FliE is a protein of the flagellar hook-basal body complex in Enterobacterales. The site addressed here lay across its helices, where a broad hydrophobic surface was bordered by polar and charged side chains.

Target sequence: MEKGANNLSFSQVLNGAIKSVDQLQHVASEKQTAMDMGISDDLTGTMLASQKASVAFSAMVQVRNKLTSALDDVMNTAL

Starting binder, a three-helix miniprotein of 78 residues: MSEEPEKLAKEIEEIAKELKEALEKTRGNPERIEAIEAALEKMMKEVEDVEDAPGVTDPTPKLVVKAFIAMVKDLLEA

Co-folded model of the target and the binder:
Amino acid sequence: MEKGANNLSFSQVLNGAIKSVDQLQHVASEKQTAMDMGISDDLTGTMLASQKASVAFSAMVQVRNKLTSALDDVMNTAL
Amino acid sequence: MSEEPEKLAKEIEEIAKELKEALEKTRGNPERIEAIEAALEKMMKEVEDVEDAPGVTDPTPKLVVKAFIAMVKDLLEA
């Protein structure tokens, strides 16, 4: 029963990467909230977590842009 | 709002689906297959610098592109 293994593999890898970005965003948000509440004063750690989340999201935006370019290339060639 | 990972994932899935459908319609043209493979290799090279950034995810953006390339190559062989 060989079904969708290739689709599952890409979709699982993609969704795993996206969940990793989401987790980085949640960590940064939790650190910021702790600072806002006065529980933490770790400014450097909070800023690093925020930067990690932003860079990770931007990398996935670049993935989308690369796939879009590949689609354009294929559509231009198909004619 | 502008940093919504799930929405981005849906956009990427849609683009991949459209590309997959387009490739099905062009199967059997070796010159186009080679051009497509070159485009995919270019994508892989362009992602490499991002993989080593402080926010490297697991799976990484590079692995996402590699998984996509593997999917396309499997489709082209069928």
């Amino acid at each position: 029963m060989e079904k969708g293994a290739n689709n599952l593999s890409f979709s699982q890898v993609l969704n795993g990467a996206i969940k990793s970005v989401d987790q980085l965003q949640h960590v940064a948000s939790e650190k910021q909230t702790a600072m806002d509440m006065g529980i933490s004063d770790d400014l450097t750690g909070t800023m690093l977590a925020s930067q990690k989340a932003s860079v990770a999201f931007s990398a996935m935006v670049q993935v989308r842009n690369k796939l879009t370019s590949a689609l354009d290339d294929v559509m231009n060639t198909a004619l | 709002m502008s940093e919504e990972p799930e929405k981005l994932a849906k956009e990427i899935e849609e683009i991949a689906k459209e590309l997959k459908e387009a490739l099905e319609k062009t199967r059997g043209n070796p010159e186009r297959i080679e051009a497509i493979e070159a485009a995919l290799e270019k994508m892989m090279k362009e992602v490499e610098d991002v993989e080593d950034a402080p926010g490297v995810t697991d799976p990484t953006p590079k692995l996402v592109v590699k998984a996509f390339i593997a999917m396309v190559k499997d489709l082209l062989e069928a």

All structures and changes in binding came from computation, not measurement. Each variant was made from the best design so far, called the template. Target residues are labeled as such, and all others belong to the binder.

## Variant 1: R32V and V64I

R32, in helix 2, hydrogen-bonded to the backbone of target V74 and lay against target T77 and A78. V64, in helix 3, touched target F10, V13, L14 and M60. With both mutations, predicted engagement of the target waned.

V32 lost the hydrogen bond, while I64 left target F10, V13 and L14 for A17, A59 and V63. Either change could have been responsible, and neither was kept.

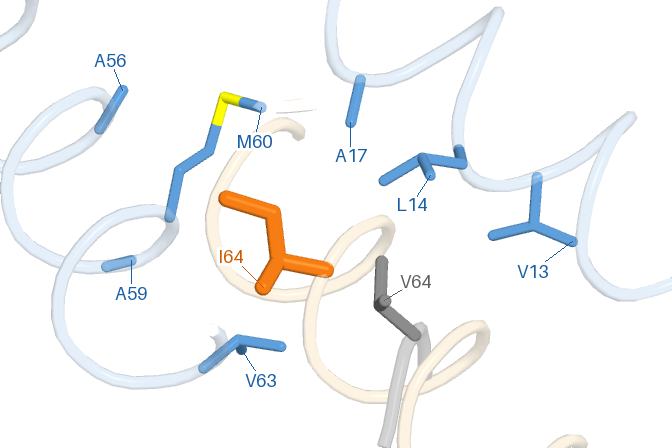
V64I near target V13, A17, M60 and V63, with the old side chain gray, the new one orange and target residues blue. Throughout, dashed lines are the polar contacts of just the one model drawn; the text counts only contacts that most of the models share.

## Variant 2: A53Y and V64Y

Tyrosine replaced both A53, a loop residue that grazed target V55, and V64, beside target F10 and M60. Modeling suggested that the binder lost affinity, so the template stood.

Y53 rested on target V55, but Y64 lost target F10, and nearby P61 and V65 also lost contacts. Both larger residues tried at position 64 had now accompanied a decline, suggesting limited room there.

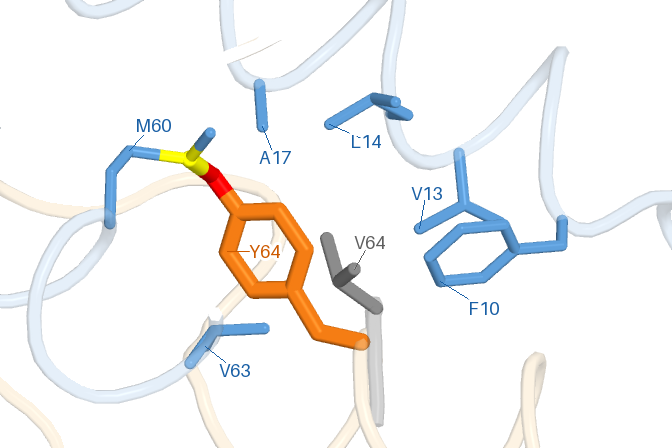
V64Y among target F10, V13, L14, A17, M60 and V63.

## Variant 3: P5A and I12V

In helix 1, P5 met target I18, V21, D22, Q25 and F57, while I12 met target F10, L14 and R64. Computation placed the variant below the template, and it was set aside.

V12 kept the same partners, but A5 only brushed target I18 and F57. New contacts from M1 and S2 apparently failed to offset the thinner packing.

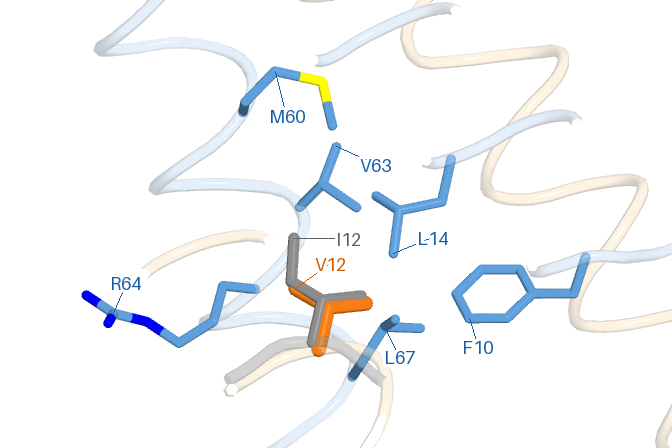
I12V with target F10, L14, M60 and R64.

## Variant 4: E4N and E13P

E4 lightly touched target F57, whereas E13 hydrogen-bonded to target S11 and leaned on target L14. The variant's predicted affinity decreased, and the template was retained.

N4 remained peripheral, and P13 lost the hydrogen bond. Proline also lacks the backbone amide hydrogen that a helix relies on, so it may have strained the middle of helix 1.

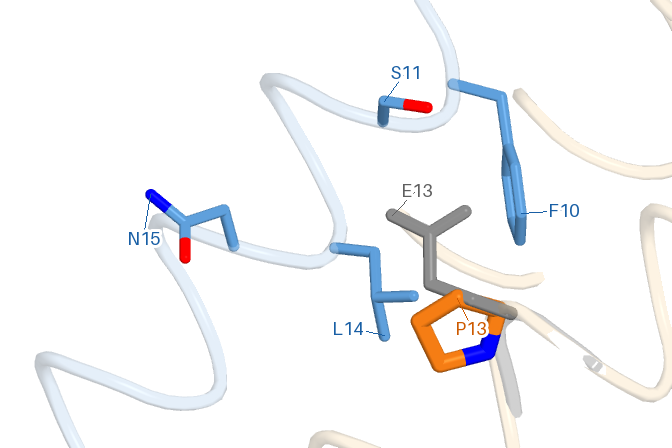
E13P beside target F10, S11, L14 and N15.

## Variant 5: E11D and F68E

E11 formed a salt bridge with target R64, and F68, in helix 3, lay against target F10 and L67. Modeled engagement waned sharply, and both mutations were dropped.

D11 preserved the salt bridge, but E68 touched only target V63, and the binder shifted on the target. The likelier cause was F68E, since burying a carboxylate in place of an aromatic ring strips water from an unpaired charge.

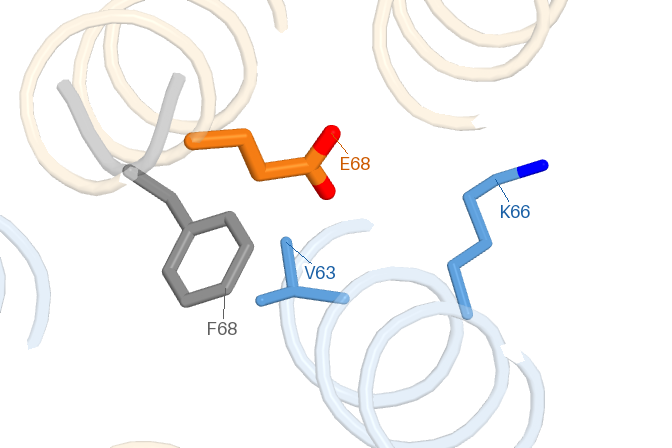
F68E near target V63 and K66, with the old binder superimposed on the new pose.

## Variant 6: P5W and I12D

Tryptophan replaced P5, near target I18 and F57, and aspartate replaced I12, near target F10, L14 and R64. Modeling suggested a large loss of affinity, leaving the template unchanged.

No reliable binding arrangement emerged, so new contacts could not be assigned. A charge facing hydrophobic residues, an oversized ring at position 5, or both may have disrupted the fit.

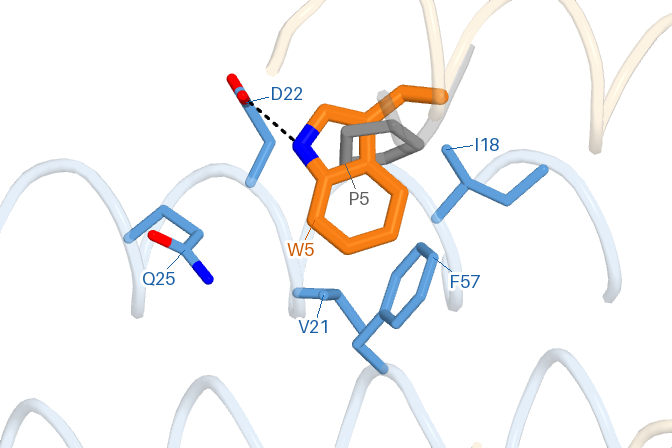
P5W with target I18, V21, D22, Q25 and F57.

## Variant 7: A9F and I15L

Along helix 1, A9 touched target I18, and I15 reached target R64, L67, T68 and L71. The prediction put this pair below the template, and it was discarded.

F9 added target L14, but L15 lost target L71, and P5 and E13 each gave up a contact. The ring may have displaced its neighbors, or leucine's different branching may have fitted less well.

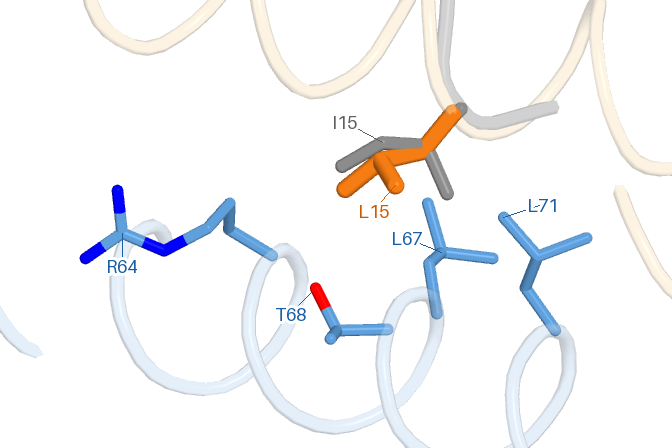
I15L against target R64, L67, T68 and L71.

## Variant 8: R32I and V47Q

Both mutations lay in helix 2, where R32 bonded to the backbone of target V74 and V47 skimmed target K66. Computed affinity decreased, and neither was adopted.

I32 still touched target T77 and A78, but its side chain could not donate a hydrogen bond. Q47 made no lasting target contact. The missing bond was a plausible cause, although glutamine might also have disturbed the binder's own packing.

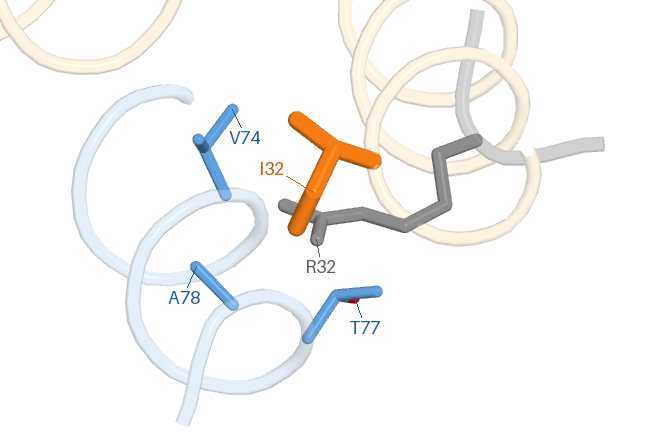
R32I beside target V74, T77 and A78.

## Variant 9: A9I and P54V

A9 sat against target I18, while P54, in the loop, made slight contact with target K52. Predicted engagement weakened, so the template remained.

I9 added target L14 and V54 met target V55, yet P5 lost target V21 and Q25, and E3 lost its backbone hydrogen bond to target Q25. As with A9F, extra bulk at position 9 may have unseated the start of helix 1.

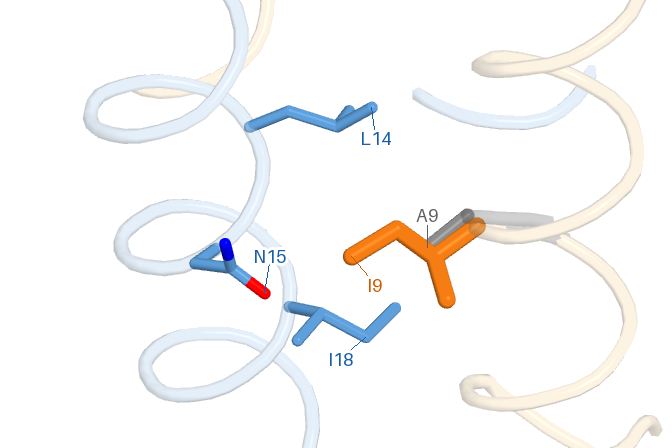
A9I near target L14, N15 and I18.

## Variant 10: R32Q and D74S

Glutamine replaced R32, next to target V74, T77 and A78, and serine replaced D74, which had no stable target partner. The binder was predicted to lose affinity, and the pair was not kept.

Q32 hydrogen-bonded to the backbones of target V74 and A78, and S74 grazed target N6. These contacts did not explain the decline.

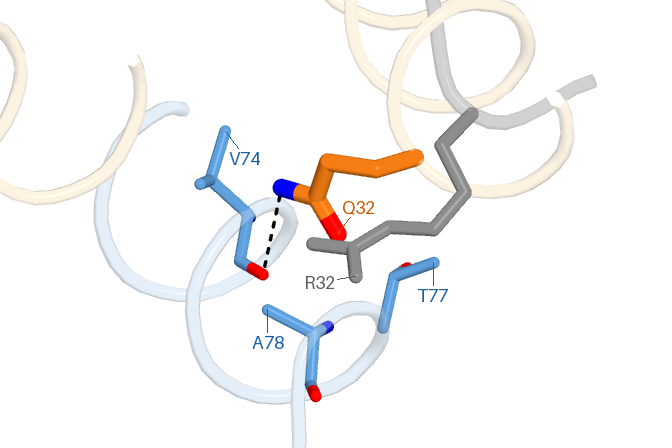
R32Q with target V74, T77 and A78.

## Variant 11: K42R and M43W

In helix 2, K42 had no persistent target contact, while M43 rested on target K66 and L67. Computation placed the variant above the template, and both mutations were carried forward.

R42 formed a salt bridge with target D73. W43 hydrogen-bonded to the same aspartate and covered target A70 and V74, although E46 lost its salt bridge to target K66. Combined polar and hydrophobic contact around target D73 probably supplied the gain, but the two mutations' shares were not separated.

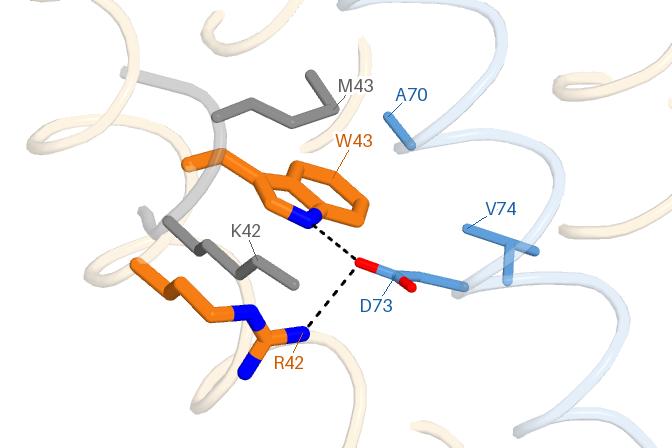
M43W and K42R near target A70, D73 and V74, with the old binder superimposed on the new pose.

## Variant 12: A53V and T60S

In the new template's loop, A53 touched target V55 and A56, and T60 had no regular partner on the target. Predicted affinity was maintained, and the template stayed as it was.

Neither V53 nor S60 held a target contact, while L19 gained one with target A70. The packing lost at position 53 therefore seemed to matter little.

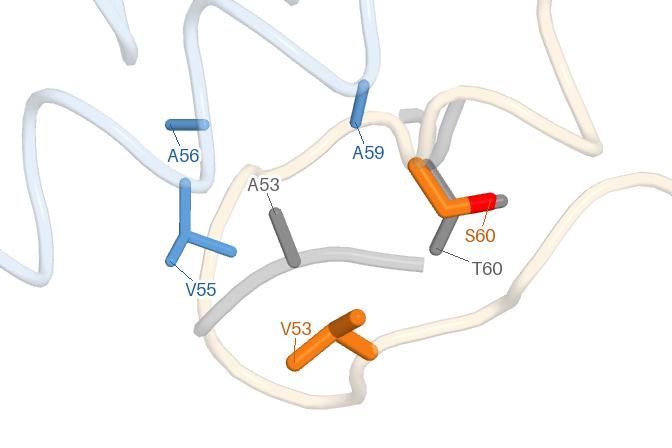
A53V and T60S with target V55, A56 and A59.

## Variant 13: P5V and V50I

P5 now lay against target V21, D22, Q25 and F57, and V50, in the loop, touched target K66. Modeled engagement intensified, and this variant became the template.

V5 settled on target I18 and F57, while the longer I50 reached target Q62 as well as K66. M1 and S2 gained contacts as E3 lost its own. A similar rearrangement had not rescued variant 3, so the benefit may have come from valine packing more fully than alanine, from isoleucine's reach, or from both.

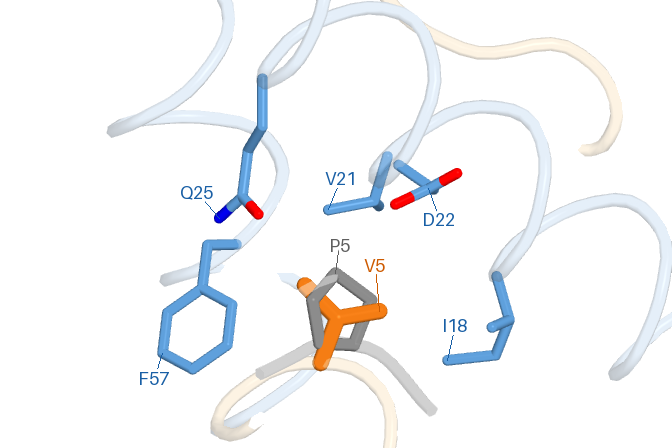
P5V among target I18, V21, D22, Q25 and F57.

## Variant 14: D49G and D58L

D49, at the end of helix 2, formed a salt bridge with target K66, and the loop residue D58 made a backbone hydrogen bond to target S20. Modeling suggested a steep loss of affinity, and both mutations were rejected.

Neither replacement held on to the target. E51 also lost its backbone hydrogen bond to target Q62, and V56 left target K52. Removing the polar anchors while adding a flexible glycine probably loosened the loop.

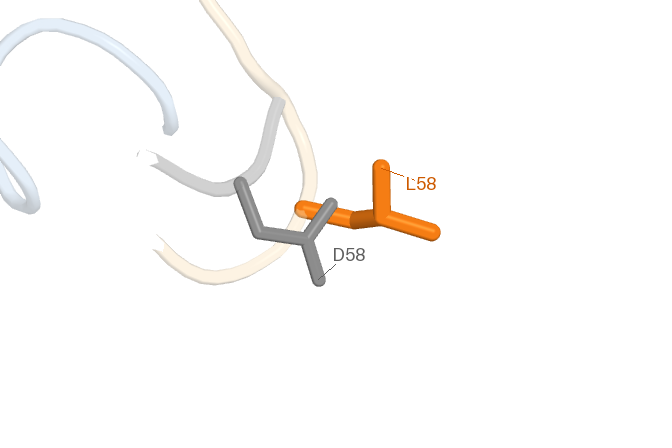
D58L, with no target residue near enough to be drawn.

## Variant 15: I36V and D49G

I36, in helix 2, touched target V74 and T77, and D49 was again paired with target K66. The prediction put this variant far below the template, which was retained.

V36 barely reached target V74. The salt bridge disappeared, along with the same E51 and V56 contacts as before. Two large declines with shared losses implicated D49G, although it was never tried alone.

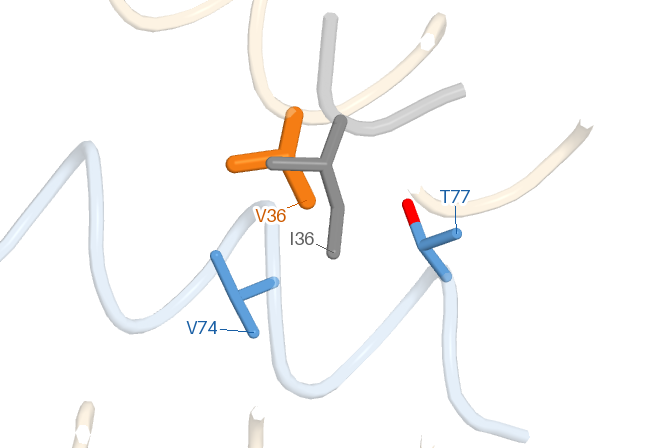
I36V beside target V74 and T77.

## Variant 16: W43L and G55V

W43 contacted target A70, D73 and V74, with a hydrogen bond to the aspartate, whereas the loop residue G55 had no consistent target contact. Computed affinity was about the same, and the template was kept.

L43 touched target K66 and L67, as methionine had, and the new valine found no steady partner. Tryptophan thus appeared replaceable, hinting that R42 contributed to the gain in variant 11, though leucine may have compensated through its own packing.

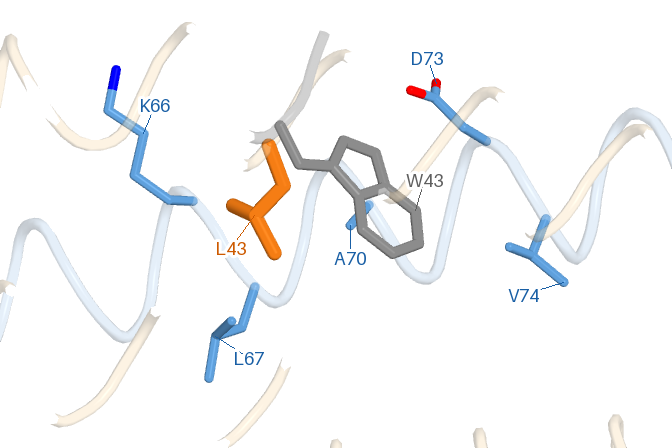
W43L with target K66, L67, A70, D73 and V74.

## The resulting design

The best design was variant 13, carrying P5V, K42R, M43W and V50I. It was predicted to bind far better than the starting design, with a confidently modeled interface.

Final sequence: MSEEVEKLAKEIEEIAKELKEALEKTRGNPERIEAIEAALERWMKEVEDIEDAPGVTDPTPKLVVKAFIAMVKDLLEA

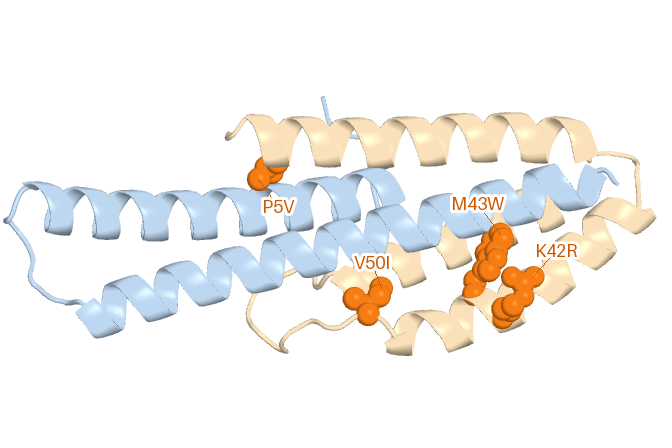
The final complex, with the target pale blue, the binder pale orange and the side chains changed by P5V, K42R, M43W and V50I as orange spheres.

The predictions favored a continuous hydrophobic face. On the binder, L8, I12, I15 and L19 followed target F57, R64, L67 and L71, while V64, A67, F68 and M71 gathered around target F10, and I36 covered target V74. The best design paired valine at position 5 with isoleucine at 50, and position 43 accepted either tryptophan or leucine. Around this face, the models favored complementary charges: E11 for target R64, R42 for target D73 and D49 for target K66. Arginine also remained preferred at position 32, for reasons the contacts left unclear.

Because mutations came in pairs, the lessons for single positions were inferences. The predictions disfavored larger residues at positions 9 and 64 and proline in the middle of helix 1. The largest predicted losses came in variants that put an acidic side chain at position 12 or 68, within the hydrophobic face, or replaced the aspartate at position 49 with glycine.